Side-chain changes in a minibinder designed against a Mycosarcoma maydis monooxygenase

An N-terminal histidine, the residue that holds the catalytic copper in this enzyme family, marks the site considered here. The target is the Chitin-binding type-4 domain of AA10 family lytic polysaccharide monooxygenase C from Mycosarcoma maydis, and the binder is a helical protein of 63 residues. All structures and binding effects described here are computed, not measured.

Target sequence: HGYVTFPASRAYMCKQGQAKNCGEIQYEPQSVEAPKGLPFARKGDGQLCSAGLGQFSQLDRQGPSAWPTTKASGVHSFSWTFTAQHATTDFKYFITKANWDSSKTSGLSASDLESDPFLTVSMNGKAPPRTMNHDLSKAMPSRSGYHVVYAVWTVDNTANAFYQCLDL

Starting binder sequence: MRREQRRVLKELLRIYRKHREKFTPSKREFFEILVERFKKNGSLSEDDFDYLKYLYRKFKKYR

Structure prediction before any mutation:
Amino acid sequence: HGYVTFPASRAYMCKQGQAKNCGEIQYEPQSVEAPKGLPFARKGDGQLCSAGLGQFSQLDRQGPSAWPTTKASGVHSFSWTFTAQHATTDFKYFITKANWDSSKTSGLSASDLESDPFLTVSMNGKAPPRTMNHDLSKAMPSRSGYHVVYAVWTVDNTANAFYQCLDL
Amino acid sequence: MRREQRRVLKELLRIYRKHREKFTPSKREFFEILVERFKKNGSLSEDDFDYLKYLYRKFKKYR
């Protein structure tokens, strides 16, 4: 169990009160856990930010003003907090296509994202520390305007992964 | 603070043993981790205890 604290994920914004109308995710930002395969699995497509979890559907709210954003120019690393430190395969980060429809109001889908992650951090079955930073200084694609990063924490010893949306 | 944590945890354990099926697999996993963390350390962090209070509010109707 865990979540991205910087740039603040949608789940973390809900916990901190930076976003409104969050439902139960505000009490358990660490719990966006679903079967492996997102962002490209059929189940959960169009609902990537909730990972297809109906209990957290408020995370799928989309639009140019739906969520507070973090200025991409100030983002040099991704920071995680882990409330349960699972054996980990890797972390992958996907970003929206340069020409994606940033004004869409339908939920984030696989077609909005680049097909390859811009960063993969391998853990080789090791558990992360309680807090962890991933350096982006050489990996982050240049983008202008509103974009979403999809962070995937893949657990090694289960069929599940954890999913986070970061609005930049 | 530790007495309140122990009281809330005891009530949740009673509910959990009777109504385990009401908890999602993810909630069961994390709740059980927090039970072991409390047993080991004698206390929980503020964030861990906030999660237990949330579970209690959600499930207290099954007391």

Each variant is made from, and compared with, the working design, meaning the best binder so far. All changes are in the binder.

1. The change p.Ser26Asn replaces a helix 2 serine that hydrogen-bonds to target His1 and Glu33. It is predicted to improve binding and is kept. Asn26 bonds to target Gln55 and the backbone of Ser31 and Glu33, while binder Thr24 gains contact with target Gln55 and binder Lys27 pairs with target Glu24. The longer amide probably bridges polar groups that a hydroxyl cannot span.

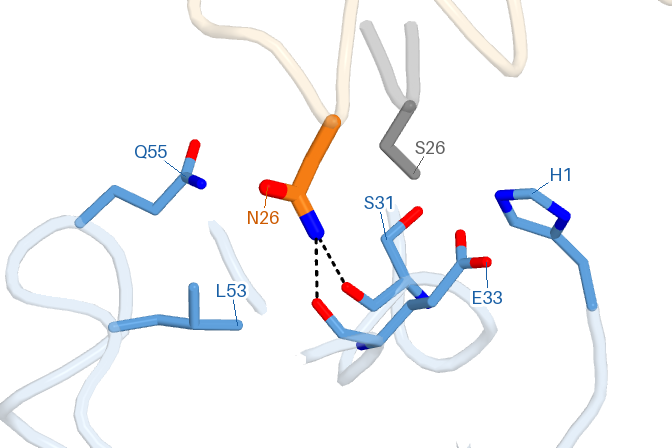
The change p.Ser26Asn near target His1, Ser31, Glu33 and Gln55, with the old side chain gray, the new one orange and target residues blue. Here and below, any dashes link polar atoms that lie close in one sampled model; only those that persist from model to model count as bonds in the text.

2. This variant combines p.Asn26Ser, p.Phe30Tyr and p.Asp50Asn. Asn26 makes the bonds just described, Phe30 rests against target His1, Gln30 and Thr83, and Asp50 has no lasting contact. The predicted effect is negative, and the variant is dropped. Tyr30 keeps the packing and adds a hydrogen bond to target Thr83, but Ser26 returns to its earlier partners and binder Thr24 releases target Gln55. Losing the asparagine network is a plausible cause, though it is not isolated.

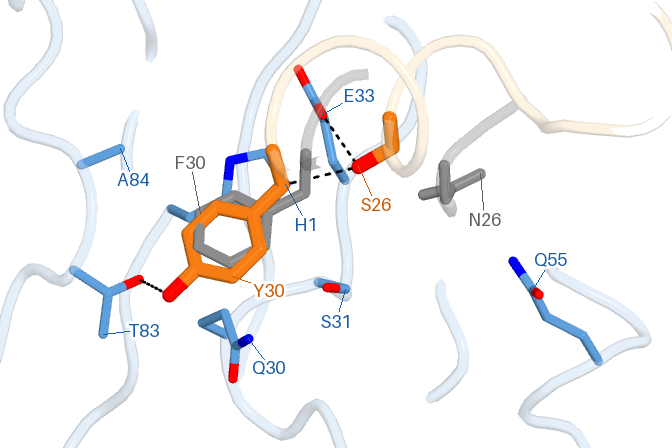
The changes p.Phe30Tyr and p.Asn26Ser near target His1, Gln30, Glu33, Gln55 and Thr83.

3. The changes p.Phe30Ile, p.Arg37Phe and p.Tyr54Asn come together. They replace the ring beside target His1, an arginine bonded to the backbone of target Thr83, and a helix 3 tyrosine touching target Tyr27 and Glu28. The set is expected to hurt greatly and is discarded. The binder can no longer be placed reliably, so contacts cannot show which change is responsible.

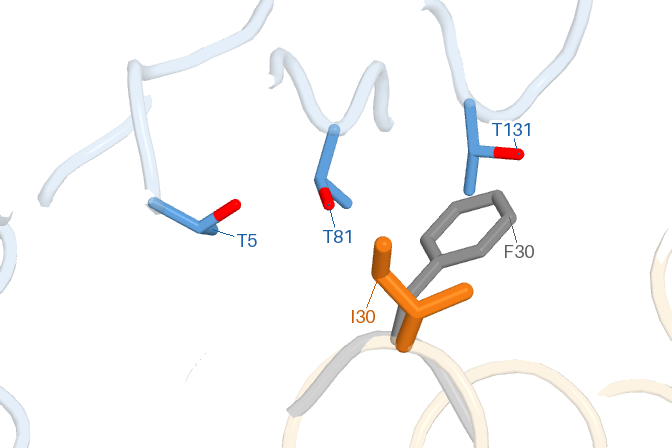
The change p.Phe30Ile, with the earlier binder overlaid on the variant's pose and target Thr5, Thr81 and Thr131 drawn.

4. In helix 2, p.Glu29Arg replaces a glutamate that touches target His1 and lies close to the likewise negative target Glu33. The variant is far more likely to bind, by the model, and becomes the working design. Arg29 forms a salt bridge with that glutamate, binder Ile33 meets target Ala84, and binder Tyr54 bonds to target Glu24. Relief of charge repulsion probably accounts for much of the gain.

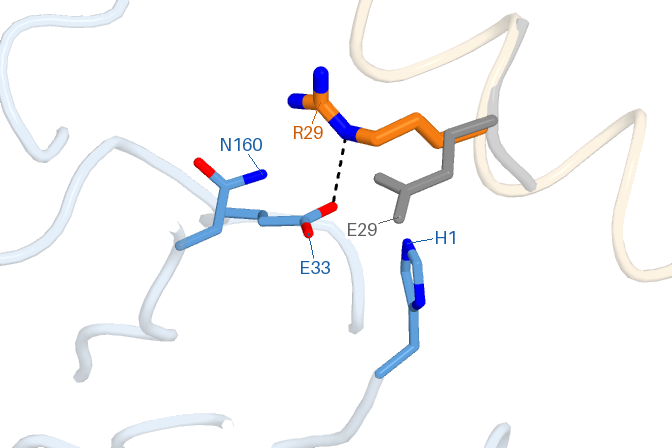
The change p.Glu29Arg beside target His1, Glu33 and Asn160.

5. The loop change p.Thr24Asn replaces a threonine that both hydrogen-bonds to and leans against target Gln55. It is predicted to impair binding, so threonine stays. Asn24 keeps the hydrogen bond but not the packing, and binder Asn26 loses its hold on the same glutamine. The branched threonine may help seat the loop and the adjoining helix.

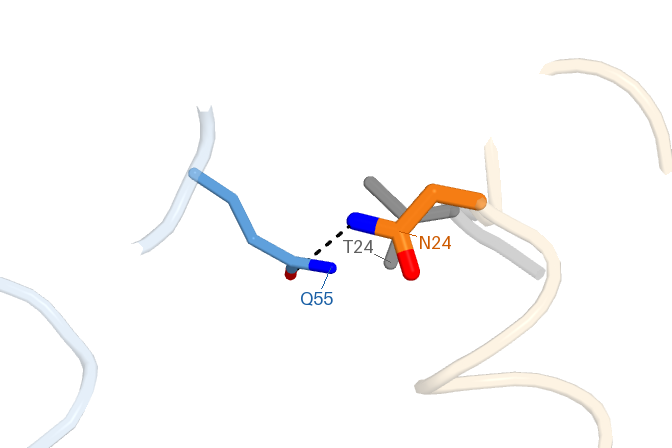
The change p.Thr24Asn beside target Gln55.

6. Here p.Arg29Ser removes the salt bridge to target Glu33, and p.Tyr51Phe alters a helix 3 ring lying against target Glu28. The predicted effect is slightly positive, and both changes are carried forward. Ser29 hydrogen-bonds to target Glu33, Phe51 preserves the packing, and binder Asn26 now touches target Phe56. Neither change can be credited alone, but position 29 apparently does not need a positive charge.

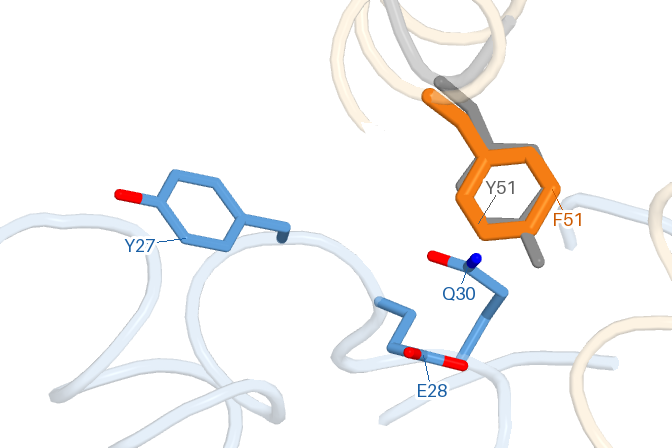
The change p.Tyr51Phe near target Tyr27, Glu28 and Gln30.

7. On its own, p.Phe30Gln replaces the ring that covers target His1, Gln30 and Thr83. It is predicted to be strongly deleterious, and phenylalanine is retained. No dependable bound arrangement emerges. A flexible polar amide presumably cannot supply the broad nonpolar face that suits this patch.

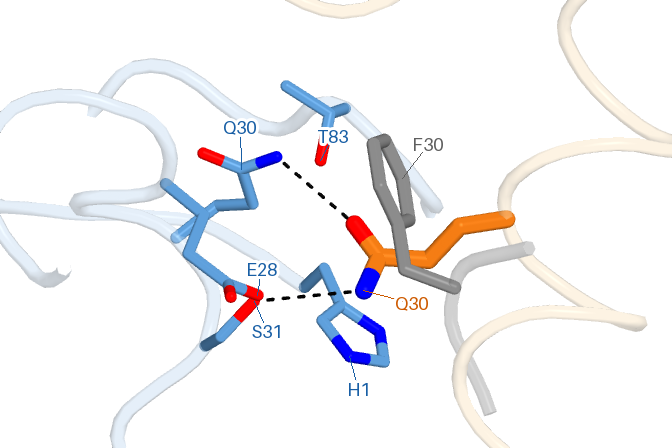
The change p.Phe30Gln near target His1, Glu28, Gln30, Ser31 and Thr83.

8. The pair p.Thr24Tyr and p.Lys58Phe replaces the loop contact with target Gln55 and a helix 3 salt bridge to target Glu24. It is expected to hurt substantially and is not adopted. Tyr24 touches the glutamine without a hydrogen bond, Phe58 finds no stable partner, and binder Asn26 loses part of its network. These losses probably outweigh new contacts between binder Arg57 and target Tyr27, though each change's share is unknown.

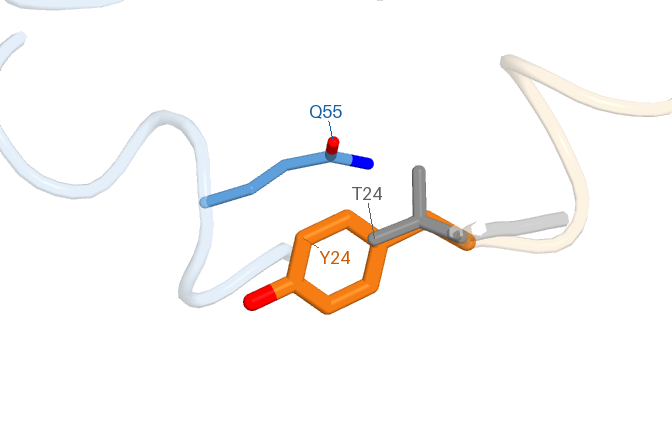
The change p.Thr24Tyr beside target Gln55.

9. The change p.Ser29Lys replaces the hydroxyl bonded to target Glu33. It is predicted to be roughly neutral, so serine remains. Lys29 makes a salt bridge with that glutamate, while binder Asn26 loses touch with target Phe56. This suggests that avoiding a negative charge here matters more than adding a positive one.

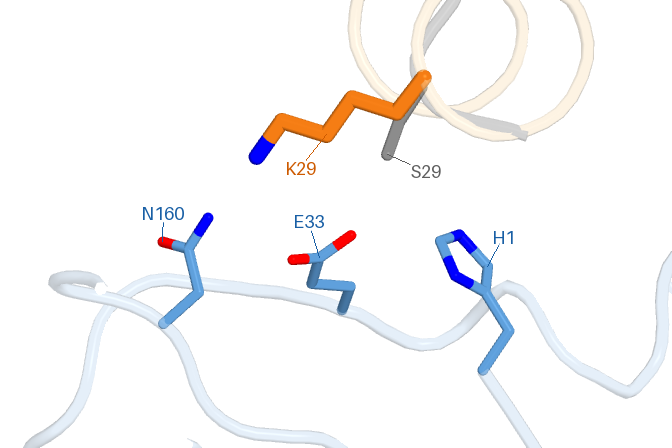
The change p.Ser29Lys beside target His1, Glu33 and Asn160.

10. This variant carries p.Phe30Leu, p.Asp47Gln and p.Tyr54His. Phe30 covers the patch around target His1, Asp47 only grazes target Lys15, and Tyr54 contacts target Glu24 and Tyr27. Predicted binding is about unchanged, and the working design stands. Leu30 touches only target Gln30, but binder Ile33 reaches target His1. Gln47 engages target Tyr3 and Lys15, and His54 keeps the tyrosine's partners. Gains may offset losses, so the individual changes need not be neutral.

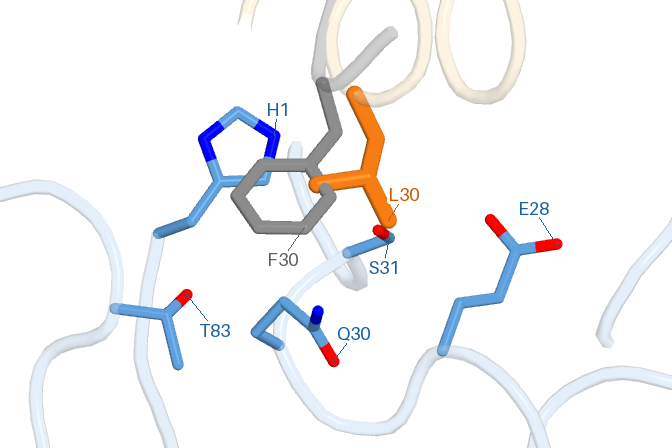
The change p.Phe30Leu near target His1, Glu28, Gln30, Ser31 and Thr83.

11. Together, p.Phe30Ser and p.Tyr54Met replace the rings lying against target His1 and Tyr27, respectively. By the model, the variant is far less likely to bind, and it is set aside. Its position on the target is uncertain. A polar residue at binder position 30 could be enough to explain this, as in variant 7, leaving the methionine's effect unresolved.

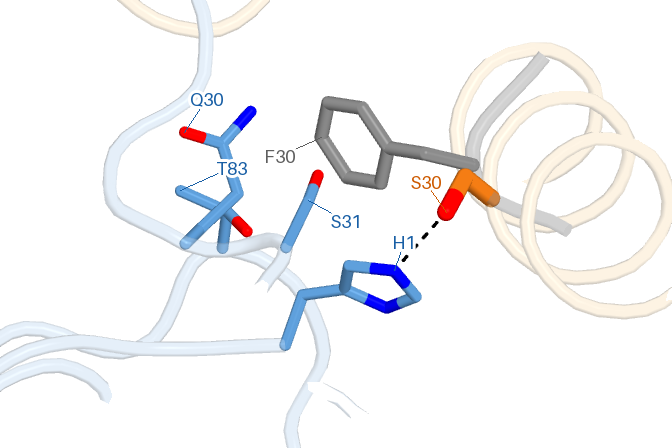
The change p.Phe30Ser near target His1, Gln30, Ser31 and Thr83.

12. The changes p.Lys27Arg and p.Tyr54Val act near the target's acidic pair, Glu24 and Glu28. Lys27 forms salt bridges with both and bonds to target Gln55, while Tyr54 bonds to target Glu24 and rests on Tyr27. The predicted effect is strongly negative, and neither change is kept. With no reliable placement of the binder, contacts do not explain the loss.

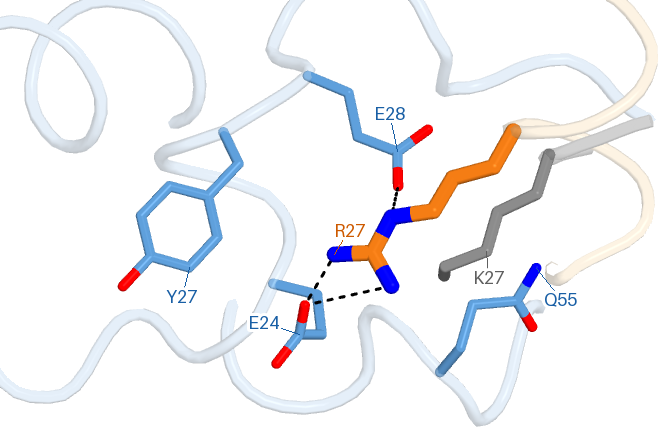
The change p.Lys27Arg near target Glu24, Tyr27, Glu28 and Gln55.

13. Made alone, p.Lys27Arg replaces the lysine linking target Glu24, Glu28 and Gln55. It is predicted to impair binding severely, so lysine stays. The complex is again poorly defined even though charge is conserved, perhaps because the wider guanidinium group does not fit among these partners. This change could account for variant 12 without any contribution from valine.

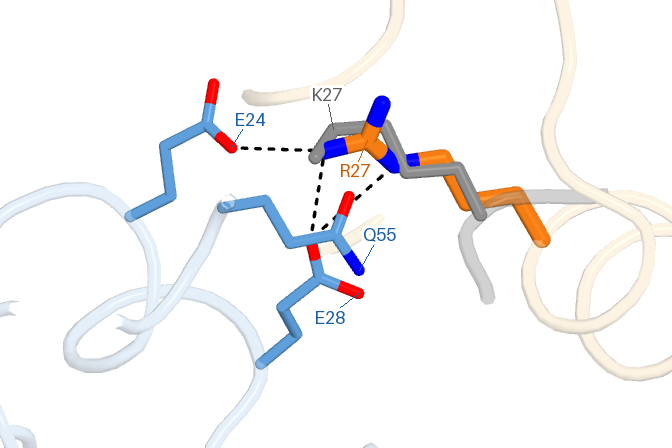
The change p.Lys27Arg near target Glu24, Glu28 and Gln55.

14. This variant combines p.Met1Gln, p.Lys10Arg and p.Asp47Glu. The terminal Met1 and helix 1 Lys10 make no persistent target contact, and Asp47 in helix 3 scarcely reaches target Lys15. The set is expected to help slightly and is adopted. Glu47 forms a salt bridge with that lysine, while Gln1 and Arg10 remain unengaged. Glutamate's extra reach is a plausible reason, although it is not tested alone.

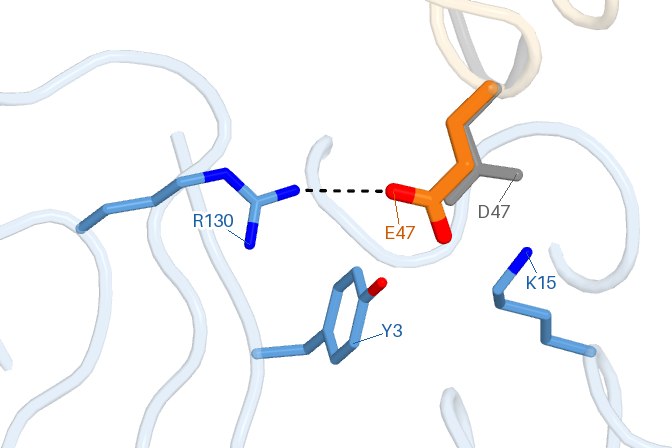
The change p.Asp47Glu near target Tyr3, Lys15 and Arg130.

Variant 14 is the best design overall, with a confidently modelled interface and far better predicted binding than the start. It carries p.Met1Gln, p.Lys10Arg, p.Ser26Asn, p.Glu29Ser, p.Asp47Glu and p.Tyr51Phe.

Final binder sequence: QRREQRRVLRELLRIYRKHREKFTPNKRSFFEILVERFKKNGSLSEEDFDFLKYLYRKFKKYR

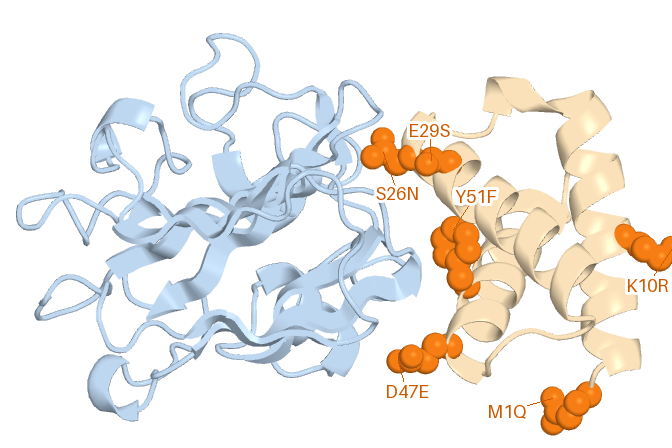
The whole final complex, with the target pale blue, the binder pale orange and side chains that differ from the start as orange spheres.

The predictions favor an interface centered on binder helix 2 and the preceding loop. Phe30 supplies a nonpolar face for target His1, Gln30 and Thr83, and Lys27 bridges target Glu24 and Glu28. Asn26 bonds to the target backbone and, with Thr24, holds target Gln55. Position 29 accepts serine or a basic residue opposite target Glu33.

Around this core, less directly tested contacts join binder Ile33 to target Ala84 and binder Arg37 to the backbone of target Thr83. Helix 3 offers rings at positions 51 and 54 to target Glu28 and Tyr27, an acid at 47 to target Lys15, and a lysine at 58 to target Glu24. The predictions argue against glutamate at binder position 29, glutamine or probably serine at 30, asparagine at 24, and even the seemingly conservative arginine at 27.